# Side-chain swaps in a nanobody against an Imm33-like protein

The target is a bacterial Imm33-like domain-containing protein: MEKQEDVCSRFGAVAEPPALGAKLGIALATIGELPINGLRVRLDEACGWFIWGGGEASTDPDFYQPLHVAHVAEFLPSVEPYLSLPPGYRFQIAGGHEDVWFDPALLAEK

The starting nanobody, numbered sequentially along its chain: EVQLLESGGGEVQPGGSLRLSCAASGFTISTLLVSWYRQAPGKQREWVSEIDFIGRTDYAESVKGRFTISRDNAKNTLYLQMSSLRAEDTAVYYCAKETNDGELEFGLHWGQGTLVTVKP

Predicted complex (target, then binder):
């Protein structure tokens, strides 16, 4: 797998690696659907990643399940190279397709 | 509506055992991360143990080898089997669910707690 720093370098991002014991949100019911989507917000007590497959993410309660970063490769190994992208970044990946971009709305105050 | 109802607390002698239960409603415990916390008098609430959706368990170092977390999916109930109890285990024990309410963040939904007292 591509190392996390290599993705950050390719897209001009300053790497912000999450702690392996930190939690991210993963929508387990969507695993297997494409594309794989990720977005990172800034949180105080979690790494801020939210990851799902397929189209539009649901707003249903508990759509995302908490998962320690150390365990993400057991479910979606293909996202690991992207996890050092700092808050404000999004990705979409599907086979040979890759889209990574900065979305300033992710950092806006609610 | 999510509810968590702890039971099984009480007084025990040092070296004794208790089994705590947490009846869950409004969600399925087998699909989420659920955990036990405790709060001793005058101290901050501390994490004790967790079990995730695939059944992986983890424990605070202070309770490893003495406490066992488990669940009964048919009863939607989380357990904490406590053995070799010590005075420092005296606390109110809470079960907790990590929750996401459609926001990009997680919170904890707490039960009401059950008191465990280990007599000196």
């Amino acid at each position: 797998m591509e190392k996390q720093e290599d993705v950050c370098s390719r897209f001009g991002a300053v790497a912000e690696p999450p702690a392996l014991g930190a939690k991210l949100g993963i929508a387990l019911a969507t695993i297997g659907e494409l594309p794989i989507n990720g977005l990172r917000v800034r949180l105080d007590e979690a790494c801020g990643w939210f990851i799902w497959g397929g189209g539009e993410a649901s707003t249903d309660p508990d759509f995302y399940q908490p998962l320690h970063v150390a365990h993400v490769a057991e479910f979606l190994p293909s996202v690991e190279p992207y996890l050092s992208l700092p808050p404000g970044y999004r990705f979409q990946i599907a086979g040979g397709h890759e889209d990574v971009w900065f979305d300033p709305a992710l950092l806006a105050e609610k | 509506e999510v509810q968590l109802l702890e039971s099984g607390g009480g007084e025990v002698q040092p070296g004794g055992s208790l089994r705590l239960s947490c009846a869950a409603s409004g969600f399925t415990i087998s699909t989420l991360l659920v955990s036990w916390y405790r709060q001793a008098p005058g101290k901050q609430r501390e994490w004790v143990s967790e079990i995730d959706f695939i059944g992986r368990t983890d424990y605070a170092e202070s309770v490893k080898g003495r406490f066992t977390i488990s669940r009964d999916n048919a009863k939607n109930t989380l357990y904490l089997q406590m053995s070799s109890l010590r005075a420092e285990d005296t606390a109110v024990y809470y079960c907790a669910k990590e929750t996401n309410d459609g926001e990009l963040e997680f919170g904890l939904h707490w039960g009401q707690g059950t008191l465990v007292t280990v007599k000196p």

Every structure and every change in binding here is predicted, not measured.

## CDR3 and its neighbors at the interface

The first trial is N100I: a better binder by prediction. In CDR3, N100 uses its backbone to hydrogen-bond with target D62, whereas I100 lies against target F50, Y64, Q65 and P66. Covering this largely nonpolar patch probably outweighs what is lost, including the contacts of binder L104 with target L39 and V41. This variant becomes the parent, the best design so far and the base for further swaps.

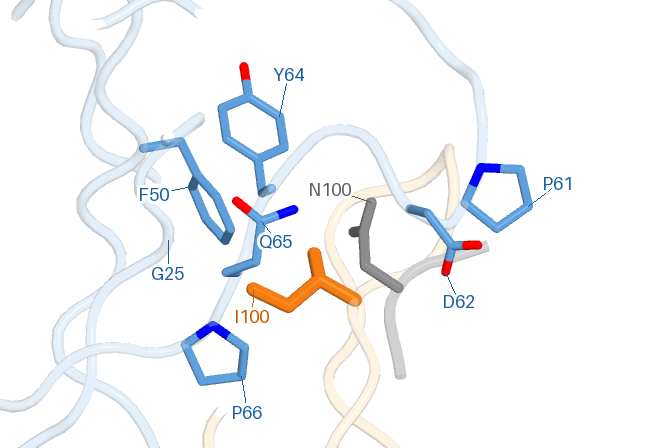
N100I among target F50, D62, Y64, Q65 and P66, with the old side chain gray, the new one orange and target residues blue. Here and below, any dashes link polar atoms that lie close in one sampled model; the text counts only contacts that most of the models share.

Predicted affinity after D52Y stands about level with the parent's. In CDR2, D52 only grazes target H71, while tyrosine reaches target L67, H68 and H71 and hydrogen-bonds to H68. Binder F53 loses target L67, however, and binder L32 loses target Q65, so gains and losses may cancel. The swap is not kept.

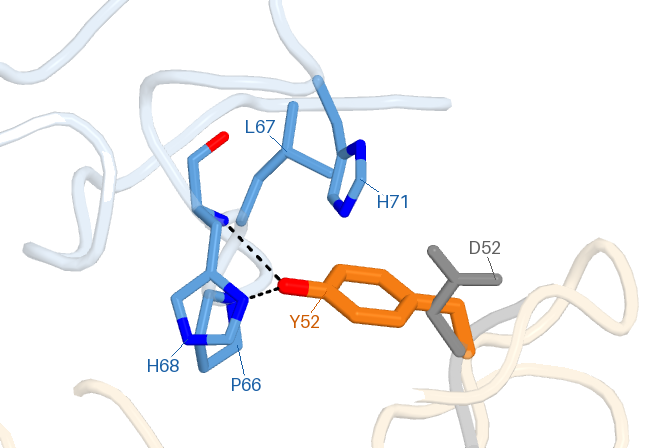
D52Y beside target L67, H68 and H71.

The I100T+L104S variant is predicted to bind far less strongly than the parent. Both original CDR3 side chains rest on target F50 and Y64, and the variant cannot be placed reliably on the target. Small polar residues probably cover those aromatic rings poorly, though this trial cannot divide the blame.

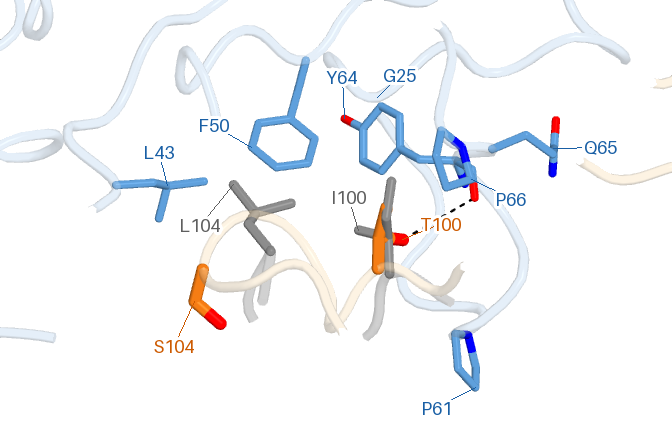
I100T+L104S with target F50, Y64, Q65 and P66.

Calculations indicate that G102P disfavors complex formation. The CDR3 glycine skims target T59 and P61; proline meets target F50 and Y64, and the binder shifts. Binder L104 loses target F50, and binder I100 and E98 also give up contacts. Proline restricts the backbone, so it may bend the loop at its neighbors' expense.

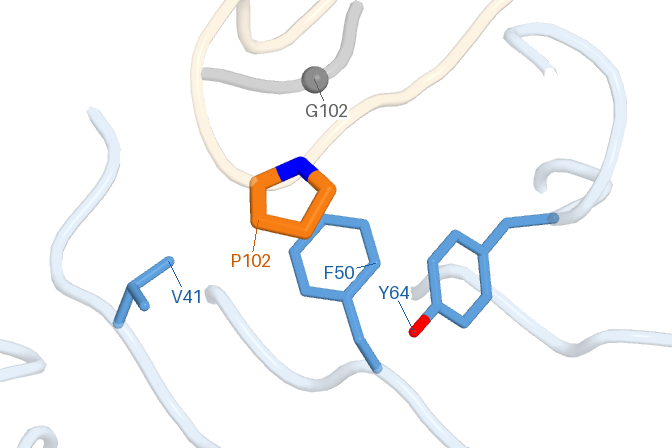
G102P near target V41, F50 and Y64, with the parent laid onto the variant's pose.

Next is F106R: a far worse binder by prediction. The CDR3 phenylalanine sits among target K23, L24, L43, A46, F50 and P66, and with arginine no dependable binding arrangement emerges. A positive charge is probably unwelcome in mostly nonpolar surroundings that also hold a lysine.

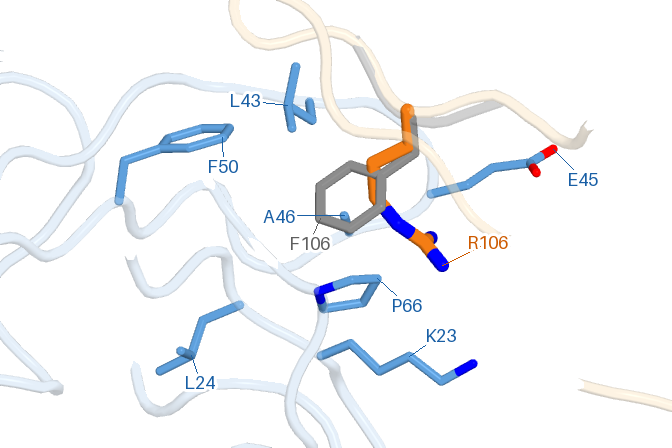
F106R with target K23, L24, L43, A46, F50 and P66.

Computed affinity after L33F+E98D is roughly that of the parent, which is retained. In CDR1, phenylalanine turns light contact with target K23, P66 and H68 into close packing and adds target L67. In CDR3, aspartate preserves glutamate's packing and its salt bridge to target K23. Binder K97 loses its salt bridge to target D62, which may offset the added packing.

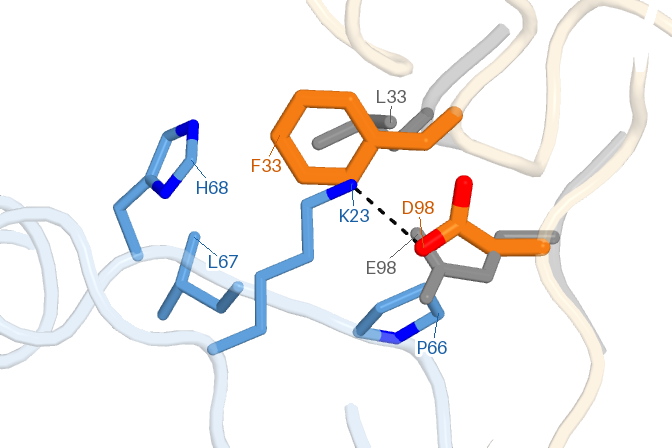
L33F+E98D beside target K23, P66, L67 and H68.

The R56D+L104Y variant is expected to bind about as strongly as the parent and is not carried forward. In CDR2, aspartate still hydrogen-bonds to target H71, but arginine's salt bridge with target E74 gives way to neighboring negative charges. In CDR3, tyrosine keeps target F50 and trades target Y64 for L39 and V41. New packing could be masking an electrostatic cost.

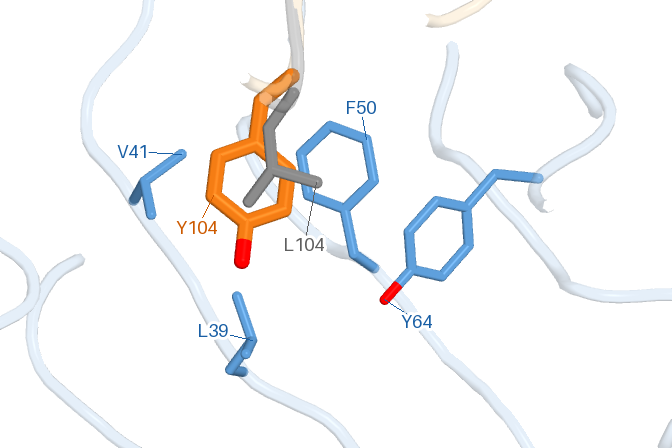
L104Y among target L39, V41, F50 and Y64.

By calculation, D101E+F106H strongly disfavors complex formation. In the parent's CDR3, D101 hardly reaches target P61, whereas F106 is well surrounded. The variant yields no trustworthy model of the complex. Losing the phenylalanine is the likelier cause, but this pair alone cannot establish that.

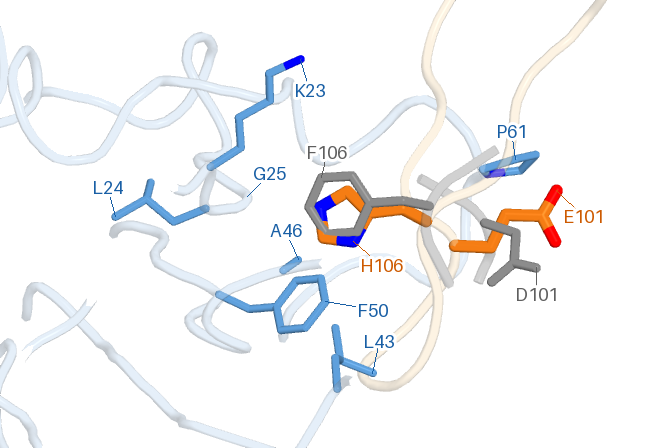
D101E+F106H with target K23, L43, F50 and P61.

## Around target K23, Q65 and H71

Now comes R56N+E98M: a better binder in the predictions, and the new parent. In CDR2, asparagine keeps arginine's hydrogen bond to target H71 and replaces the salt bridge to target E74 with a hydrogen bond. In CDR3, methionine lies against target K23 and P66 as glutamate does, without the salt bridge. Binder L33, F53 and I54 also gain packing. Neutral side chains may cost less to strip of water on binding, though neither swap can be credited alone.

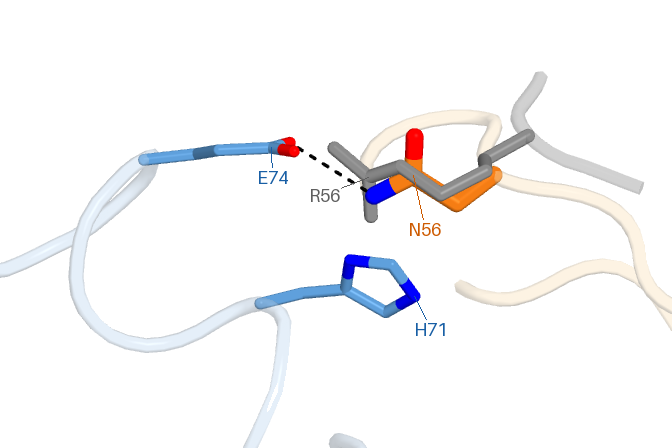
R56N beside target H71 and E74.

Predicted affinity after L32S stands far above the parent's. The CDR1 leucine rests on target Q65, while serine only brushes it, so the contacts do not explain the gain. A small polar residue might relieve crowding or suit the loop's shape. L32S joins N100I, R56N and E98M in the parent.

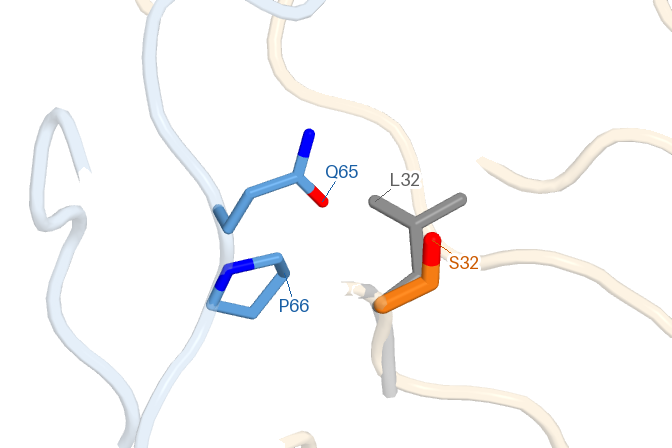
L32S near target Q65 and P66.

## The target surfaces around F50 and L67

The F106H variant is predicted to bind far less strongly than this parent. Of the target residues surrounding the CDR3 phenylalanine, histidine holds on to only A46. The swap is therefore damaging even without D101E. An aromatic ring is apparently not enough when it is smaller and more polar.

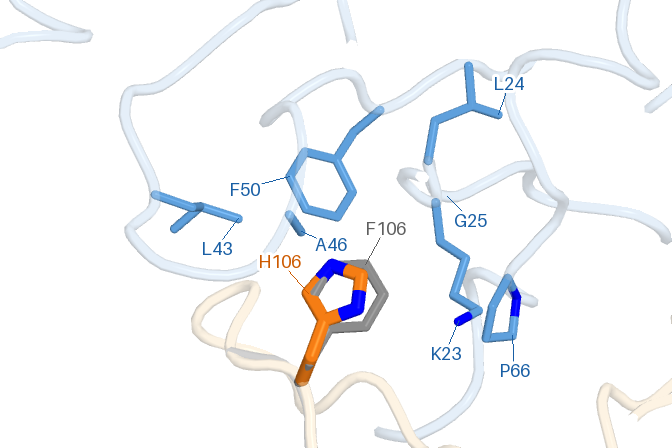
F106H with target K23, L24, L43, A46, F50 and P66.

Calculations indicate that F53A disfavors complex formation. This CDR2 ring spans target L28, Q65, L67 and F75, while alanine scarcely reaches L28. Binder T31 also loses target L28. A methyl group probably leaves too much of this second hydrophobic patch uncovered.

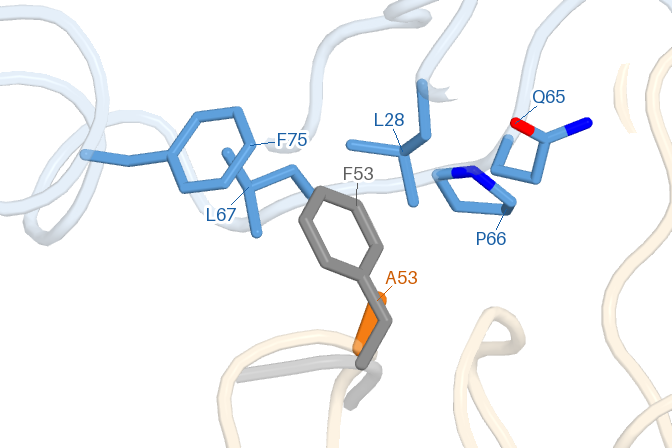
F53A facing target L28, Q65, L67 and F75.

The next trial is F106I: a worse binder by prediction. Isoleucine makes only glancing contact with target L43 and A46, where phenylalanine packs broadly. The loss is milder than with histidine, which suggests that nonpolar character helps at this CDR3 position but cannot replace the ring's size and shape.

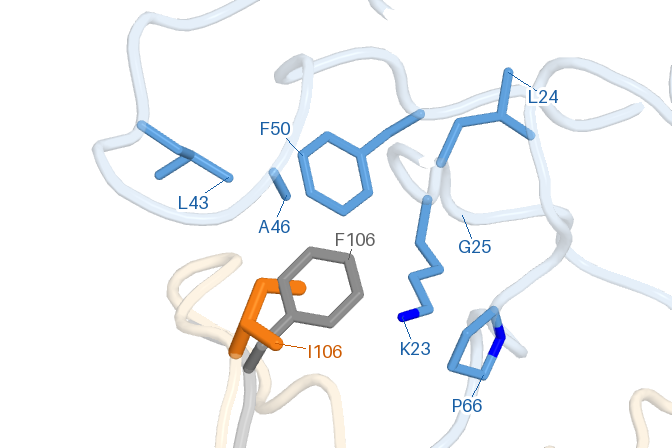
F106I with target K23, L43, A46, F50 and P66.

Computed affinity after D52T falls far below the parent's. In this parent, D52 lies against target L67, whereas threonine merely grazes target H68. Tyrosine, tolerated in an earlier parent, also reaches L67, so the negative charge may not be essential. Threonine's branching near the backbone might disturb CDR2, since the lost contact alone hardly explains so large a drop.

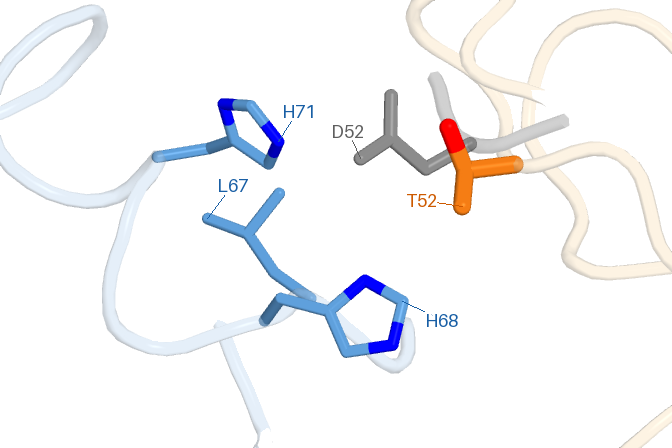
D52T beside target L67, H68 and H71.

The F53W+K97N variant is expected to bind less strongly than the parent. In CDR2, tryptophan keeps phenylalanine's partners, adds target I26 and hydrogen-bonds to the backbone of target P66. In CDR3, asparagine gives up lysine's salt bridge to target D62 and finds no lasting partner. That loss may outweigh the larger ring's contacts, but neither swap is tested alone.

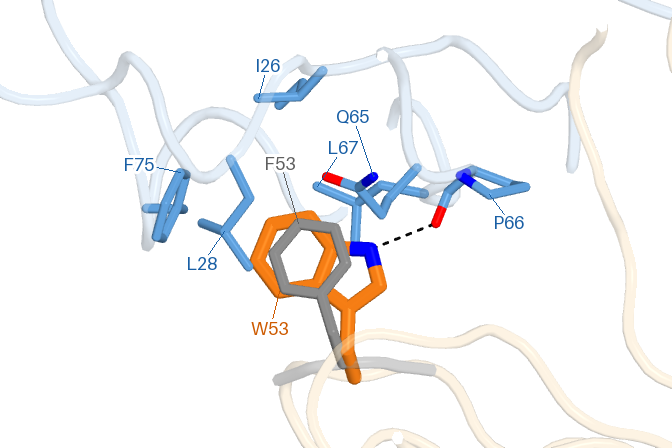
F53W among target I26, L28, Q65, P66, L67 and F75.

## Contacts from CDR1 and CDR3

By calculation, T31S is about neutral toward complex formation, and the parent stays. The CDR1 threonine leans on target L28, while serine, lacking its methyl group, only skims target L28 and Q65. That contact seems to contribute little.

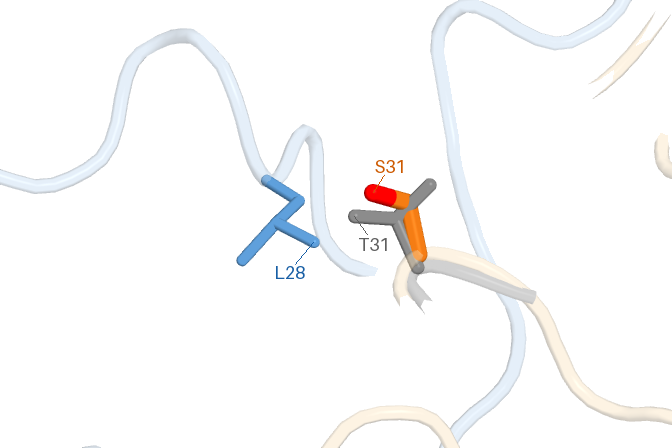
T31S next to target L28.

Then comes L33K+K97R: a far worse binder in the predictions. In the parent, CDR1's L33 rests on target K23 and P66, and CDR3's K97 pairs with target D62. The variant settles into no convincing position. A new lysine beside target K23 could be repelled, although the bulkier arginine may also fit badly.

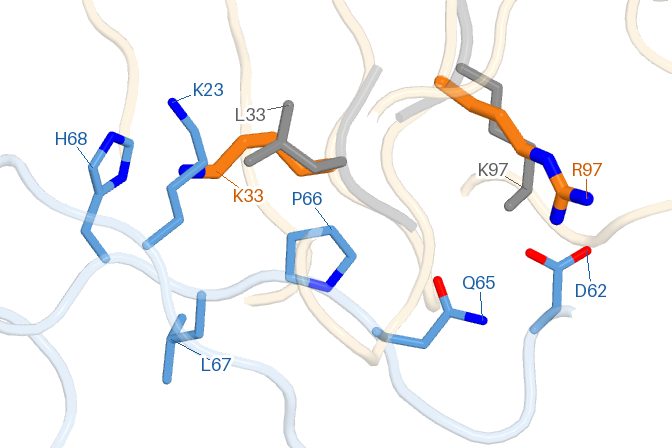
L33K+K97R near target K23, D62 and P66, with the variant laid onto the parent's pose.

Predicted affinity after G102H stands about level with the parent's, so the swap is not kept. Histidine settles against target T59, which the CDR3 glycine only brushes. Binder I100 loses the backbone hydrogen bond it makes with target D62 in this parent, and the two changes may balance.

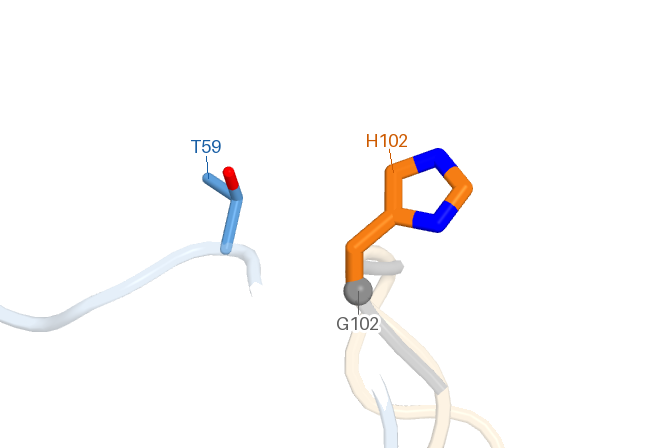
G102H beside target T59.

## The whole interface

The best design carries L32S+R56N+E98M+N100I and is predicted to bind far better than the start: EVQLLESGGGEVQPGGSLRLSCAASGFTISTSLVSWYRQAPGKQREWVSEIDFIGNTDYAESVKGRFTISRDNAKNTLYLQMSSLRAEDTAVYYCAKMTIDGELEFGLHWGQGTLVTVKP

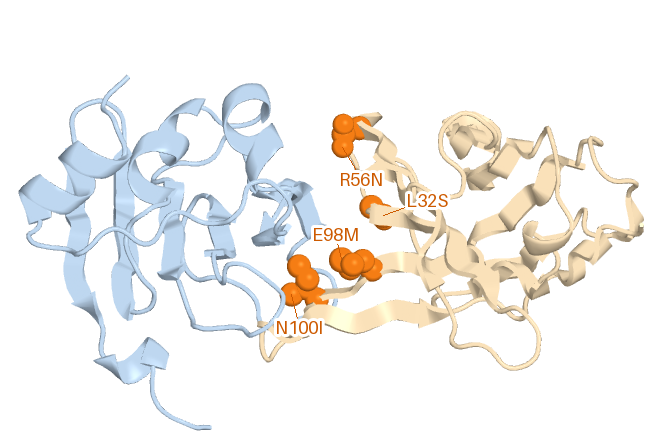
The final complex, with the target pale blue, the binder pale orange and side chains that differ from the start as orange spheres.

The predictions favor nonpolar cover for two target patches. Around target F50, Y64 and P66, that means isoleucine at binder position 100, a sizable hydrophobic residue at 104 and especially phenylalanine at 106, where every replacement tried fares worse. Over target L28, L67 and F75, it means a large side chain such as binder F53, with I54 alongside.

Around these patches, the predictions favor serine at binder position 32 and the neutral pair of binder N56 and M98, facing target H71 and K23 respectively. The best model also keeps binder D52 against target L67, and salt bridges from binder E50 to target K23 and from binder K97 to target D62.

On the binder, the predictions disfavor polar or charged residues at 106, small polar residues at 100 and 104 together, proline at 102, threonine at 52 and the L33K+K97R pair. Extra contacts alone are a poor guide, since several bulkier variants add them with no gain in predicted affinity.